Scientist: A phenylalanine sits in a loop of this tRNA-intron lyase from Tubulinosematidae, at the site we want a nanobody to cover. I'll number residues sequentially along each chain, without an antibody scheme.

The target is: MDDELIKYKLNRVREYFEKRLFIVKDGLKYGCDFILYTDDPSKVHSKYAVLVDRGQNLLNIMAVQRVINTVRKVLIFVYFFNEEIIITKIERFNL

The starting nanobody is: DVQLQASGGGSVQAGGSLRLSCVASQNIFIRSSMGWYRQVPGSQRERVALIFIFLSSAAGSVEGRFTISRDNAKNSIYLQMNNLKPEDSAVYYCRALDNNDYWGQGTQVTVSS

Modelled complex:
Amino acid sequence: MDDELIKYKLNRVREYFEKRLFIVKDGLKYGCDFILYTDDPSKVHSKYAVLVDRGQNLLNIMAVQRVINTVRKVLIFVYFFNEEIIITKIERFNL
Amino acid sequence: DVQLQASGGGSVQAGGSLRLSCVASQNIFIRSSMGWYRQVPGSQRERVALIFIFLSSAAGSVEGRFTISRDNAKNSIYLQMNNLKPEDSAVYYCRALDNNDYWGQGTQVTVSS
Repeated sequence: MDDELIKYKLNRVREYFEKRLFIVKDGLKYGCDFILYTDDPSKVHSKYAVLVDRGQNLLNIMAVQRVINTVRKVLIFVYFFNEEIIITKIERFNL
Repeated sequence: DVQLQASGGGSVQAGGSLRLSCVASQNIFIRSSMGWYRQVPGSQRERVALIFIFLSSAAGSVEGRFTISRDNAKNSIYLQMNNLKPEDSAVYYCRALDNNDYWGQGTQVTVSS
């Protein structure tokens, strides 16, 4: 995926959550794009990590999910369909 | 035009429970951020809980005691308030935000020692 396209999508997703009253922080240390807070980080713990679709294979997404689950967060996967942002929850993988 | 109606307030002794409800006049909850706020006279409103789709959280001061939930079929959100303390006494307001910012009328919660 083109670096400029990824930057555009990340900005769109950041704005999406900020308009909905979330505080959006960098998620790099968790292997994800963002960490979401529902209030000032000094007042609440982050519960959600966001990974924006860029064509990752399933094994990479599963690896991120395991890391995020270990730190008691929920992984949110975000993709675009017809210019519309779609968000989904990535649950614990049970086979 | 959308109207929000909050209810379920009342008086309760410390350690008690209350469940607040907020009903919207139209189906706006699918894409709205919804929340509960509270205000004590002379202070600014403070956020108590936020919910958007399946993402939800409560403020740190009430974490573990208050839970926000929603029922899209009933156009409603709820605030389950457990182990209430006197400092939880306030007027509680619900809010819905999409392209417009809607606030309900308040419902009074009074917790006595």

How does it meet that phenylalanine?

Colleague: That is target F22, and binder L50, F52 and L55, all in CDR2, rest against it. Every structure and binding effect I describe is a computational prediction, with no measurement behind it.

Scientist: Each round modifies the best design so far, the parent. The first replacement is S57→G in CDR2, where the serine lies against target T38 and hydrogen-bonds to it. What happens?

Colleague: The modelled interface improves greatly, and this becomes the parent. Glycine only grazes target T38 and K47, and binder G60 loses its backbone hydrogen bond with target K43. Lost contacts hardly explain a gain; perhaps the loop settles better with no side chain here, or with a backbone shape that glycine allows.

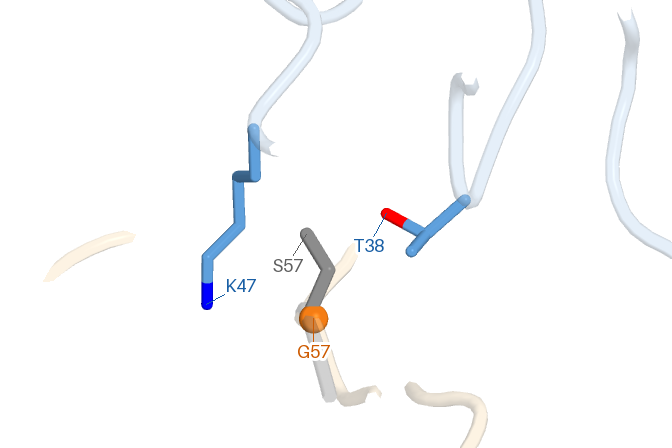
Binder S57→G beside target T38 and K47, with the old side chain gray, the new one orange and target residues blue. The close-ups each come from a single predicted structure, whose polar contacts are dashed; the text follows the consensus of the predictions, so the two can differ.

Scientist: What about F29→V in CDR1? That phenylalanine has no lasting contact with the target.

Colleague: Predicted binding is stronger, so V29 is carried forward. The valine makes no steady contact either, though binder R95 now leans on target L21. Any effect is probably indirect, perhaps through the shape of CDR1.

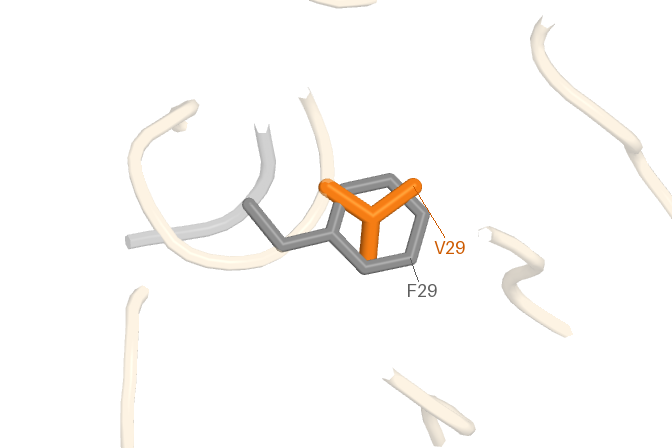
Binder F29→V, with no target residue near enough to be drawn.

Scientist: Take S56→W in CDR2, where the serine has backbone hydrogen bonds to target K47 and Y48.

Colleague: The modelled interface is about as good as before, and the parent keeps its serine. Tryptophan retains the same bonds without adding packing. This position seems to work through its main chain, which both residues can offer to the target's strand.

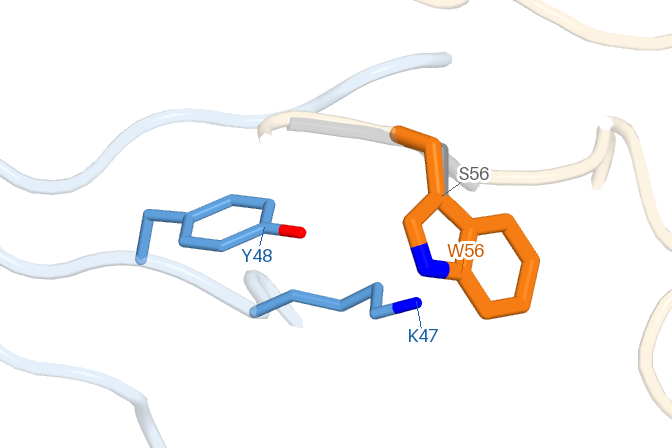
Binder S56→W with target K47 and Y48.

Scientist: Binder L50 nestles against target L21, F22 and T38. How does L50→A fare?

Colleague: It is computed to be strongly unfavorable. Alanine holds no steady contact, and binder R95 leaves target L21. Binder R47 picks up packing on L21, while A58 and G60 gain backbone hydrogen bonds to target T38 and D39. These apparently cannot replace a leucine fitted against a largely nonpolar patch.

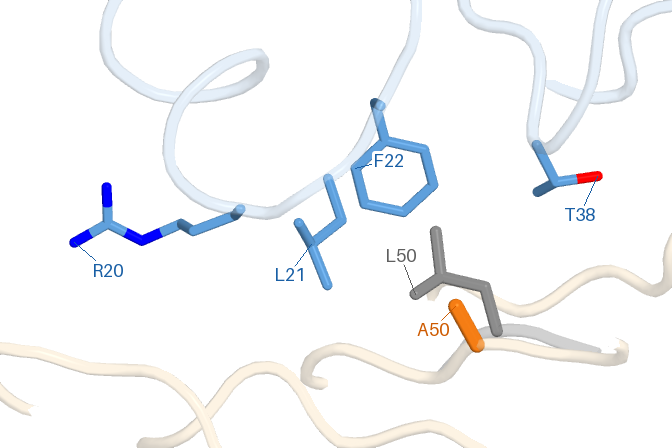
Binder L50→A with target R20, L21, F22 and T38.

Scientist: And L50→F, with a ring replacing the leucine that touches target L21, F22 and T38?

Colleague: The modelled interface deteriorates sharply. The ring reaches F22 and T38 but misses L21. Binder S33 loses its hydrogen bond and packing with target R20, and binder L55 loses touch with target F17, though G60 gains a backbone bond to target D39. With both smaller and larger residues failing, I infer that the space suits leucine's size and shape. L50 stays.

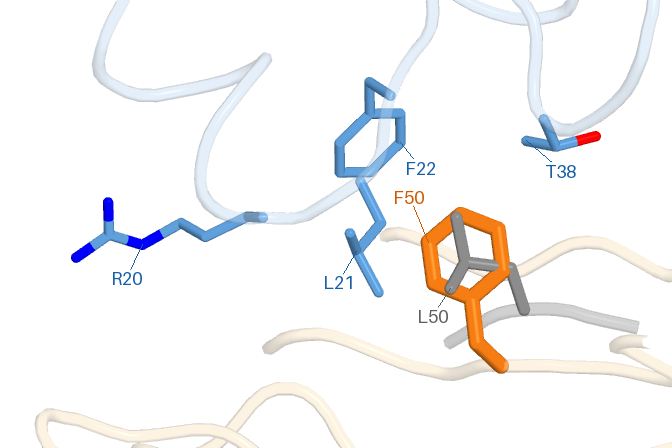
Binder L50→F with target R20, L21, F22 and T38.

Scientist: Binder F52 lies against target Y16, R20 and F22. What does F52→E do?

Colleague: By the model, that design is far less likely to bind. It has no reliable placement, so there are no new contacts to describe. Glutamate might in principle pair with R20, but it gives up a broad nonpolar face that probably suits the aromatic rings and the arginine's hydrocarbon stem.

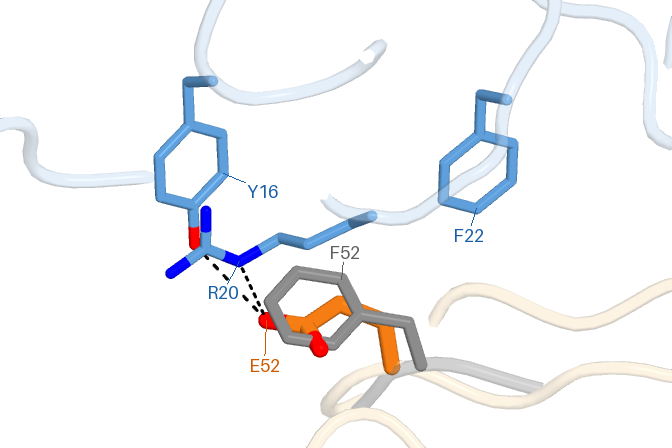
Binder F52→E with target Y16, R20 and F22.

Scientist: This round combines S33→G in CDR1 with G57→Q. The serine rests on target R20 and hydrogen-bonds to its backbone, while the glycine just brushes target T38 and K47.

Colleague: Predicted binding is much weaker, and neither is kept. G33 loses the bond and only skims R20 and L21. Q57 lies against T38 and K47, and hydrogen-bonds to T38 and the backbone of target H45, while binder L55 slips off target F17. The cost could come from the lost bond, a side chain at 57, or both.

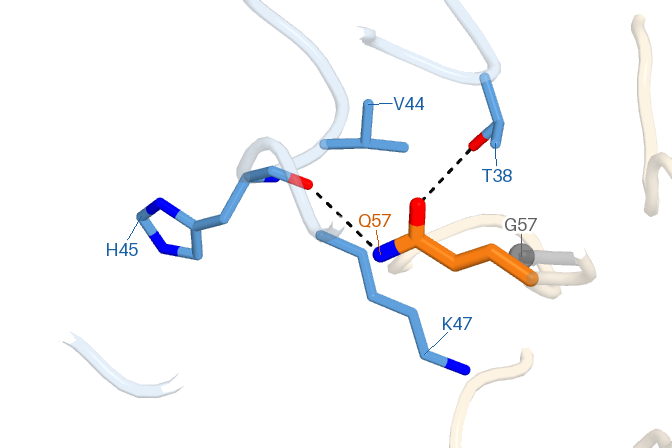
Binder G57→Q with target T38, V44, H45 and K47.

Scientist: In the parent, binder L55 sits among target F17, F22, Y48 and I76. Suppose we make L55→Y.

Colleague: The modelled interface deteriorates badly, leaving no trustworthy arrangement of the complex. Those target residues form a hydrophobic pocket, and tyrosine may be too bulky for it, or bring a hydroxyl that is costly to bury.

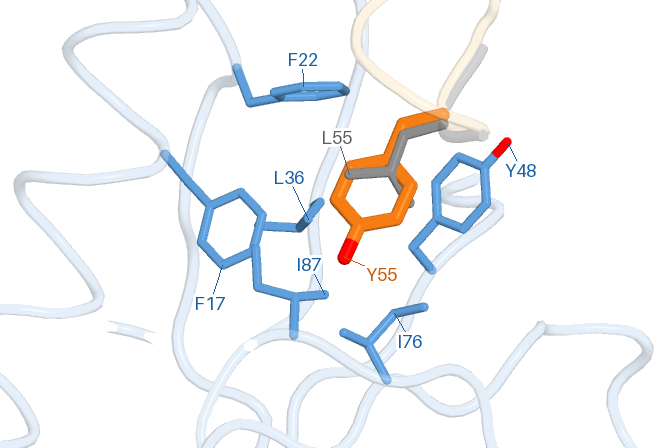
Binder L55→Y with target F17, F22, L36, Y48, I76 and I87.

Scientist: How about G57→A alone, where glycine makes only glancing contact with target T38 and K47?

Colleague: That is computed to be highly unfavorable, so glycine remains. Alanine does press on T38. If even a methyl group costs so much, tight space or a need for glycine's backbone freedom seems plausible.

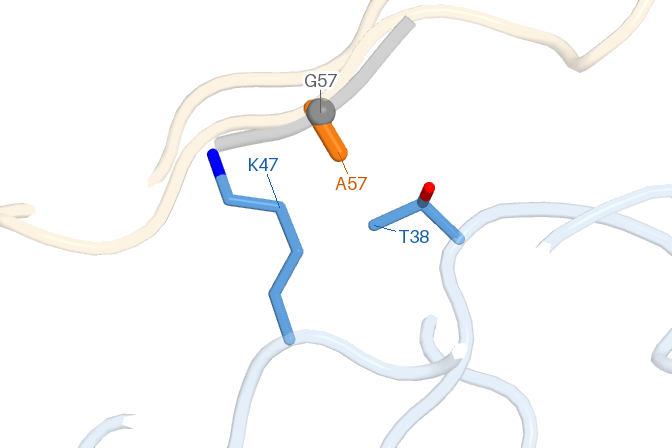
Binder G57→A with target T38 and K47.

Scientist: Consider F52→N, at the ring that meets target Y16, R20 and F22.

Colleague: Predicted binding becomes much weaker, and the model cannot settle on a pose. Asparagine is neutral, so glutamate's charge is unlikely to be the whole problem. Both remove the large nonpolar surface.

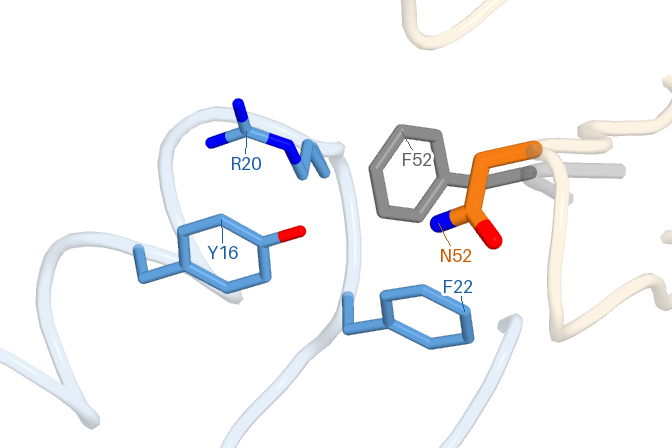
Binder F52→N with target Y16, R20 and F22.

Scientist: What of I53→V in CDR2 together with L97→M in CDR3? The isoleucine touches target I87, and the leucine touches target L21.

Colleague: The model finds the design about as likely to bind, and the parent is unchanged. Methionine still lies on L21, valine has no steady contact, and binder L55 loses its packing with target F17 and I76. These conservative replacements appear tolerated as a pair, though their separate effects are unknown.

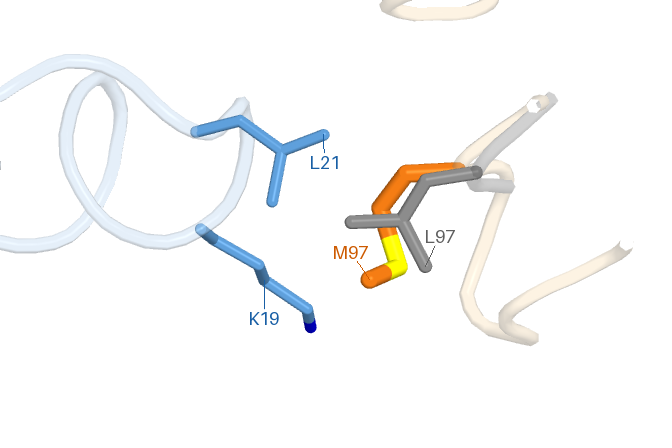
Binder L97→M with target K19 and L21.

Scientist: With F52→I, a branched hydrocarbon replaces the ring against target Y16, R20 and F22. What is the result?

Colleague: It is far less likely to bind, by the model, and no dependable pose emerges. Being hydrophobic is evidently not enough. Taking glutamate, asparagine and isoleucine together, the site probably needs the reach and flat face of an aromatic ring.

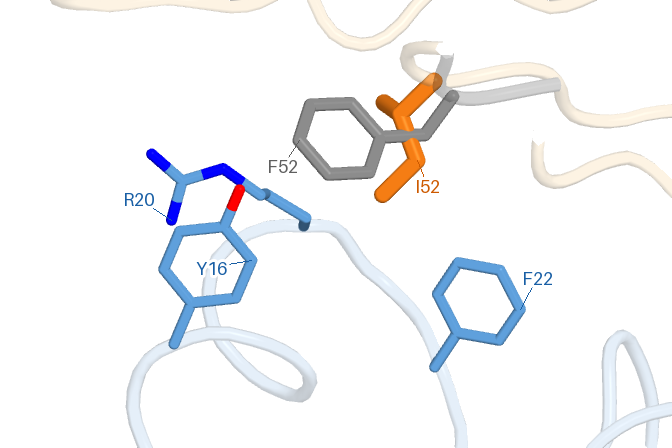
Binder F52→I with target Y16, R20 and F22.

Scientist: In CDR3, R95 leans on target L21. What follows from R95→I?

Colleague: The modelled interface deteriorates, so arginine stays. Isoleucine scarcely reaches L21, binder L50 loses target T38, and binder L55 loses target F17. Arginine's long side chain may supply reach and help hold the neighboring contacts in place.

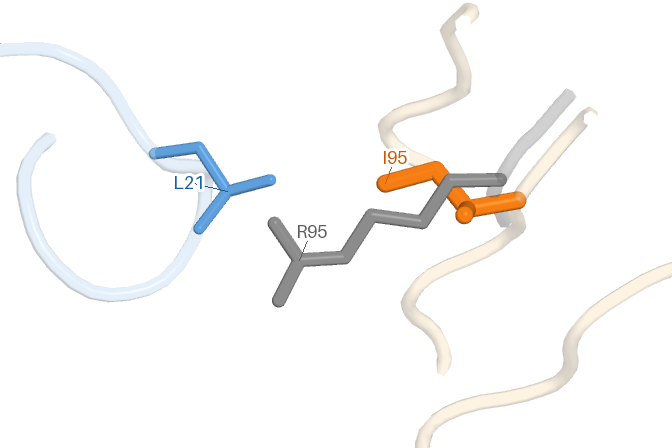
Binder R95→I with target L21.

Scientist: And L55→Q, at the leucine surrounded by target F17, F22, Y48 and I76?

Colleague: The replacement is computed to be very unfavorable, with no convincing placement of the nanobody. Glutamine is near leucine in size, but its amide would probably be poorly satisfied in that pocket. Along with tyrosine, this suggests a need for a compact, wholly nonpolar side chain.

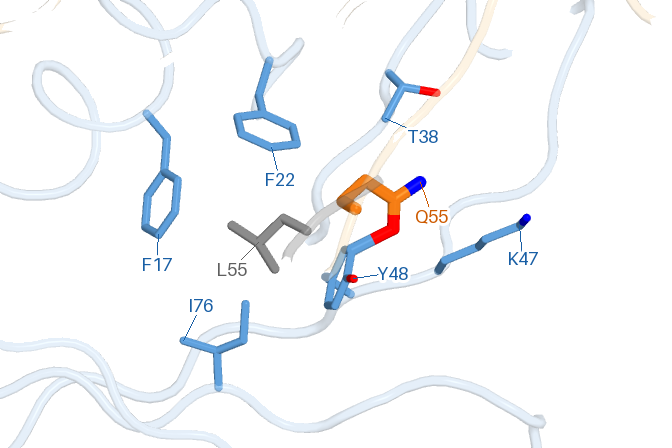
Binder L55→Q with target F17, F22, T38, K47, Y48 and I76.

Scientist: G57→M puts a long, flexible side chain where glycine grazes target T38 and K47. How does that go?

Colleague: Predicted binding is far weaker, and the parent stands. Methionine spreads over target F22, L36, Y37, T38, K47 and Y48. Binder R47 gains packing on target L21 and binder S56 a hydrogen bond to K47, while binder L50 loses T38. More contact need not mean a better fit: every side chain tried at 57 may disturb how CDR2 sits.

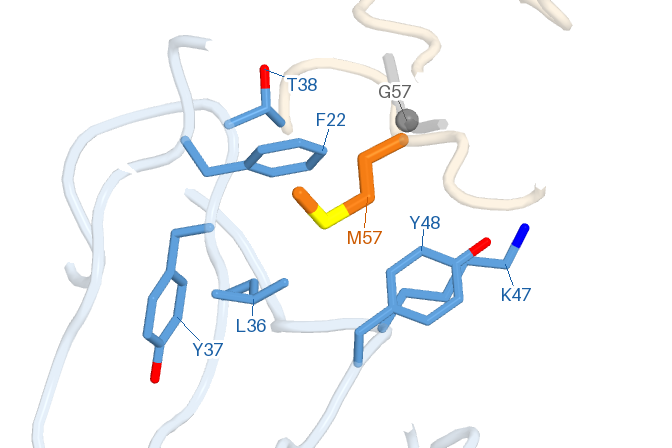
Binder G57→M with target F22, L36, Y37, T38, K47 and Y48.

Scientist: This round pairs S33→T with A58→Q in CDR2. The serine rests on target R20 and bonds to its backbone; the alanine lightly touches target T38 and V44.

Colleague: The modelled interface improves, and both are carried forward. Threonine preserves the hydrogen bond and packing with R20 and adds contact with target L21. Glutamine still only skims T38 and V44. Threonine's extra methyl is a plausible reason, but neither replacement appears alone, so the credit cannot be assigned.

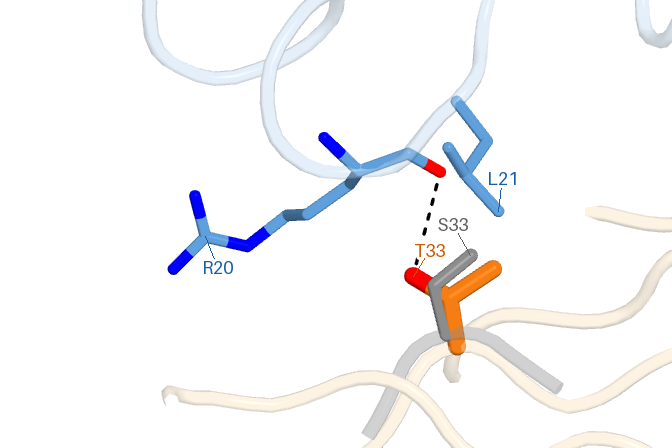
Binder S33→T with target R20 and L21.

Scientist: Which design is best overall?

Colleague: That last one, carrying F29→V, S33→T, S57→G and A58→Q. Its predicted binding is much stronger than the starting design's, and the model is confident of the interface, which again includes the backbone bond between binder G60 and target K43.

Its sequence is: DVQLQASGGGSVQAGGSLRLSCVASQNIVIRSTMGWYRQVPGSQRERVALIFIFLSGQAGSVEGRFTISRDNAKNSIYLQMNNLKPEDSAVYYCRALDNNDYWGQGTQVTVSS

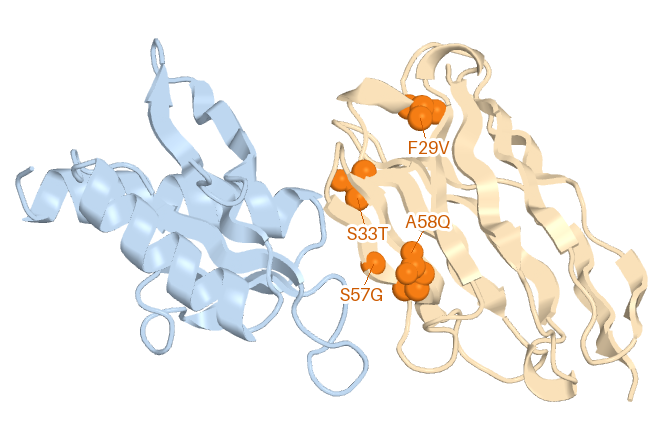
The final complex, with the target pale blue, the binder pale orange and side chains that differ from the start as orange spheres.

Scientist: So what does this target want from a binder?

Colleague: The predictions favor a closely fitted hydrophobic CDR2 around target F22: leucine at 50 against L21, F22 and T38, phenylalanine at 52 against Y16, R20 and F22, and leucine at 55 among F17, F22, Y48 and I76. Binder F54 covers target I76, I87, T88 and K89, and framework R47 hydrogen-bonds to the backbone of target L21 and T38, though neither position is varied here.

Around that core, the model prefers glycine at 57, valine over phenylalanine at 29, and arginine over isoleucine at 95. A small hydroxyl-bearing residue at 33 bonds to the backbone of target R20, and a nonpolar one at 97 meets target L21. Position 56 bonds through its backbone and accepts serine or tryptophan. The predictions argue against shrinking or enlarging L50, removing the ring at 52, putting polar or bulky groups at 55, and adding a side chain at 57, even one that makes new contacts.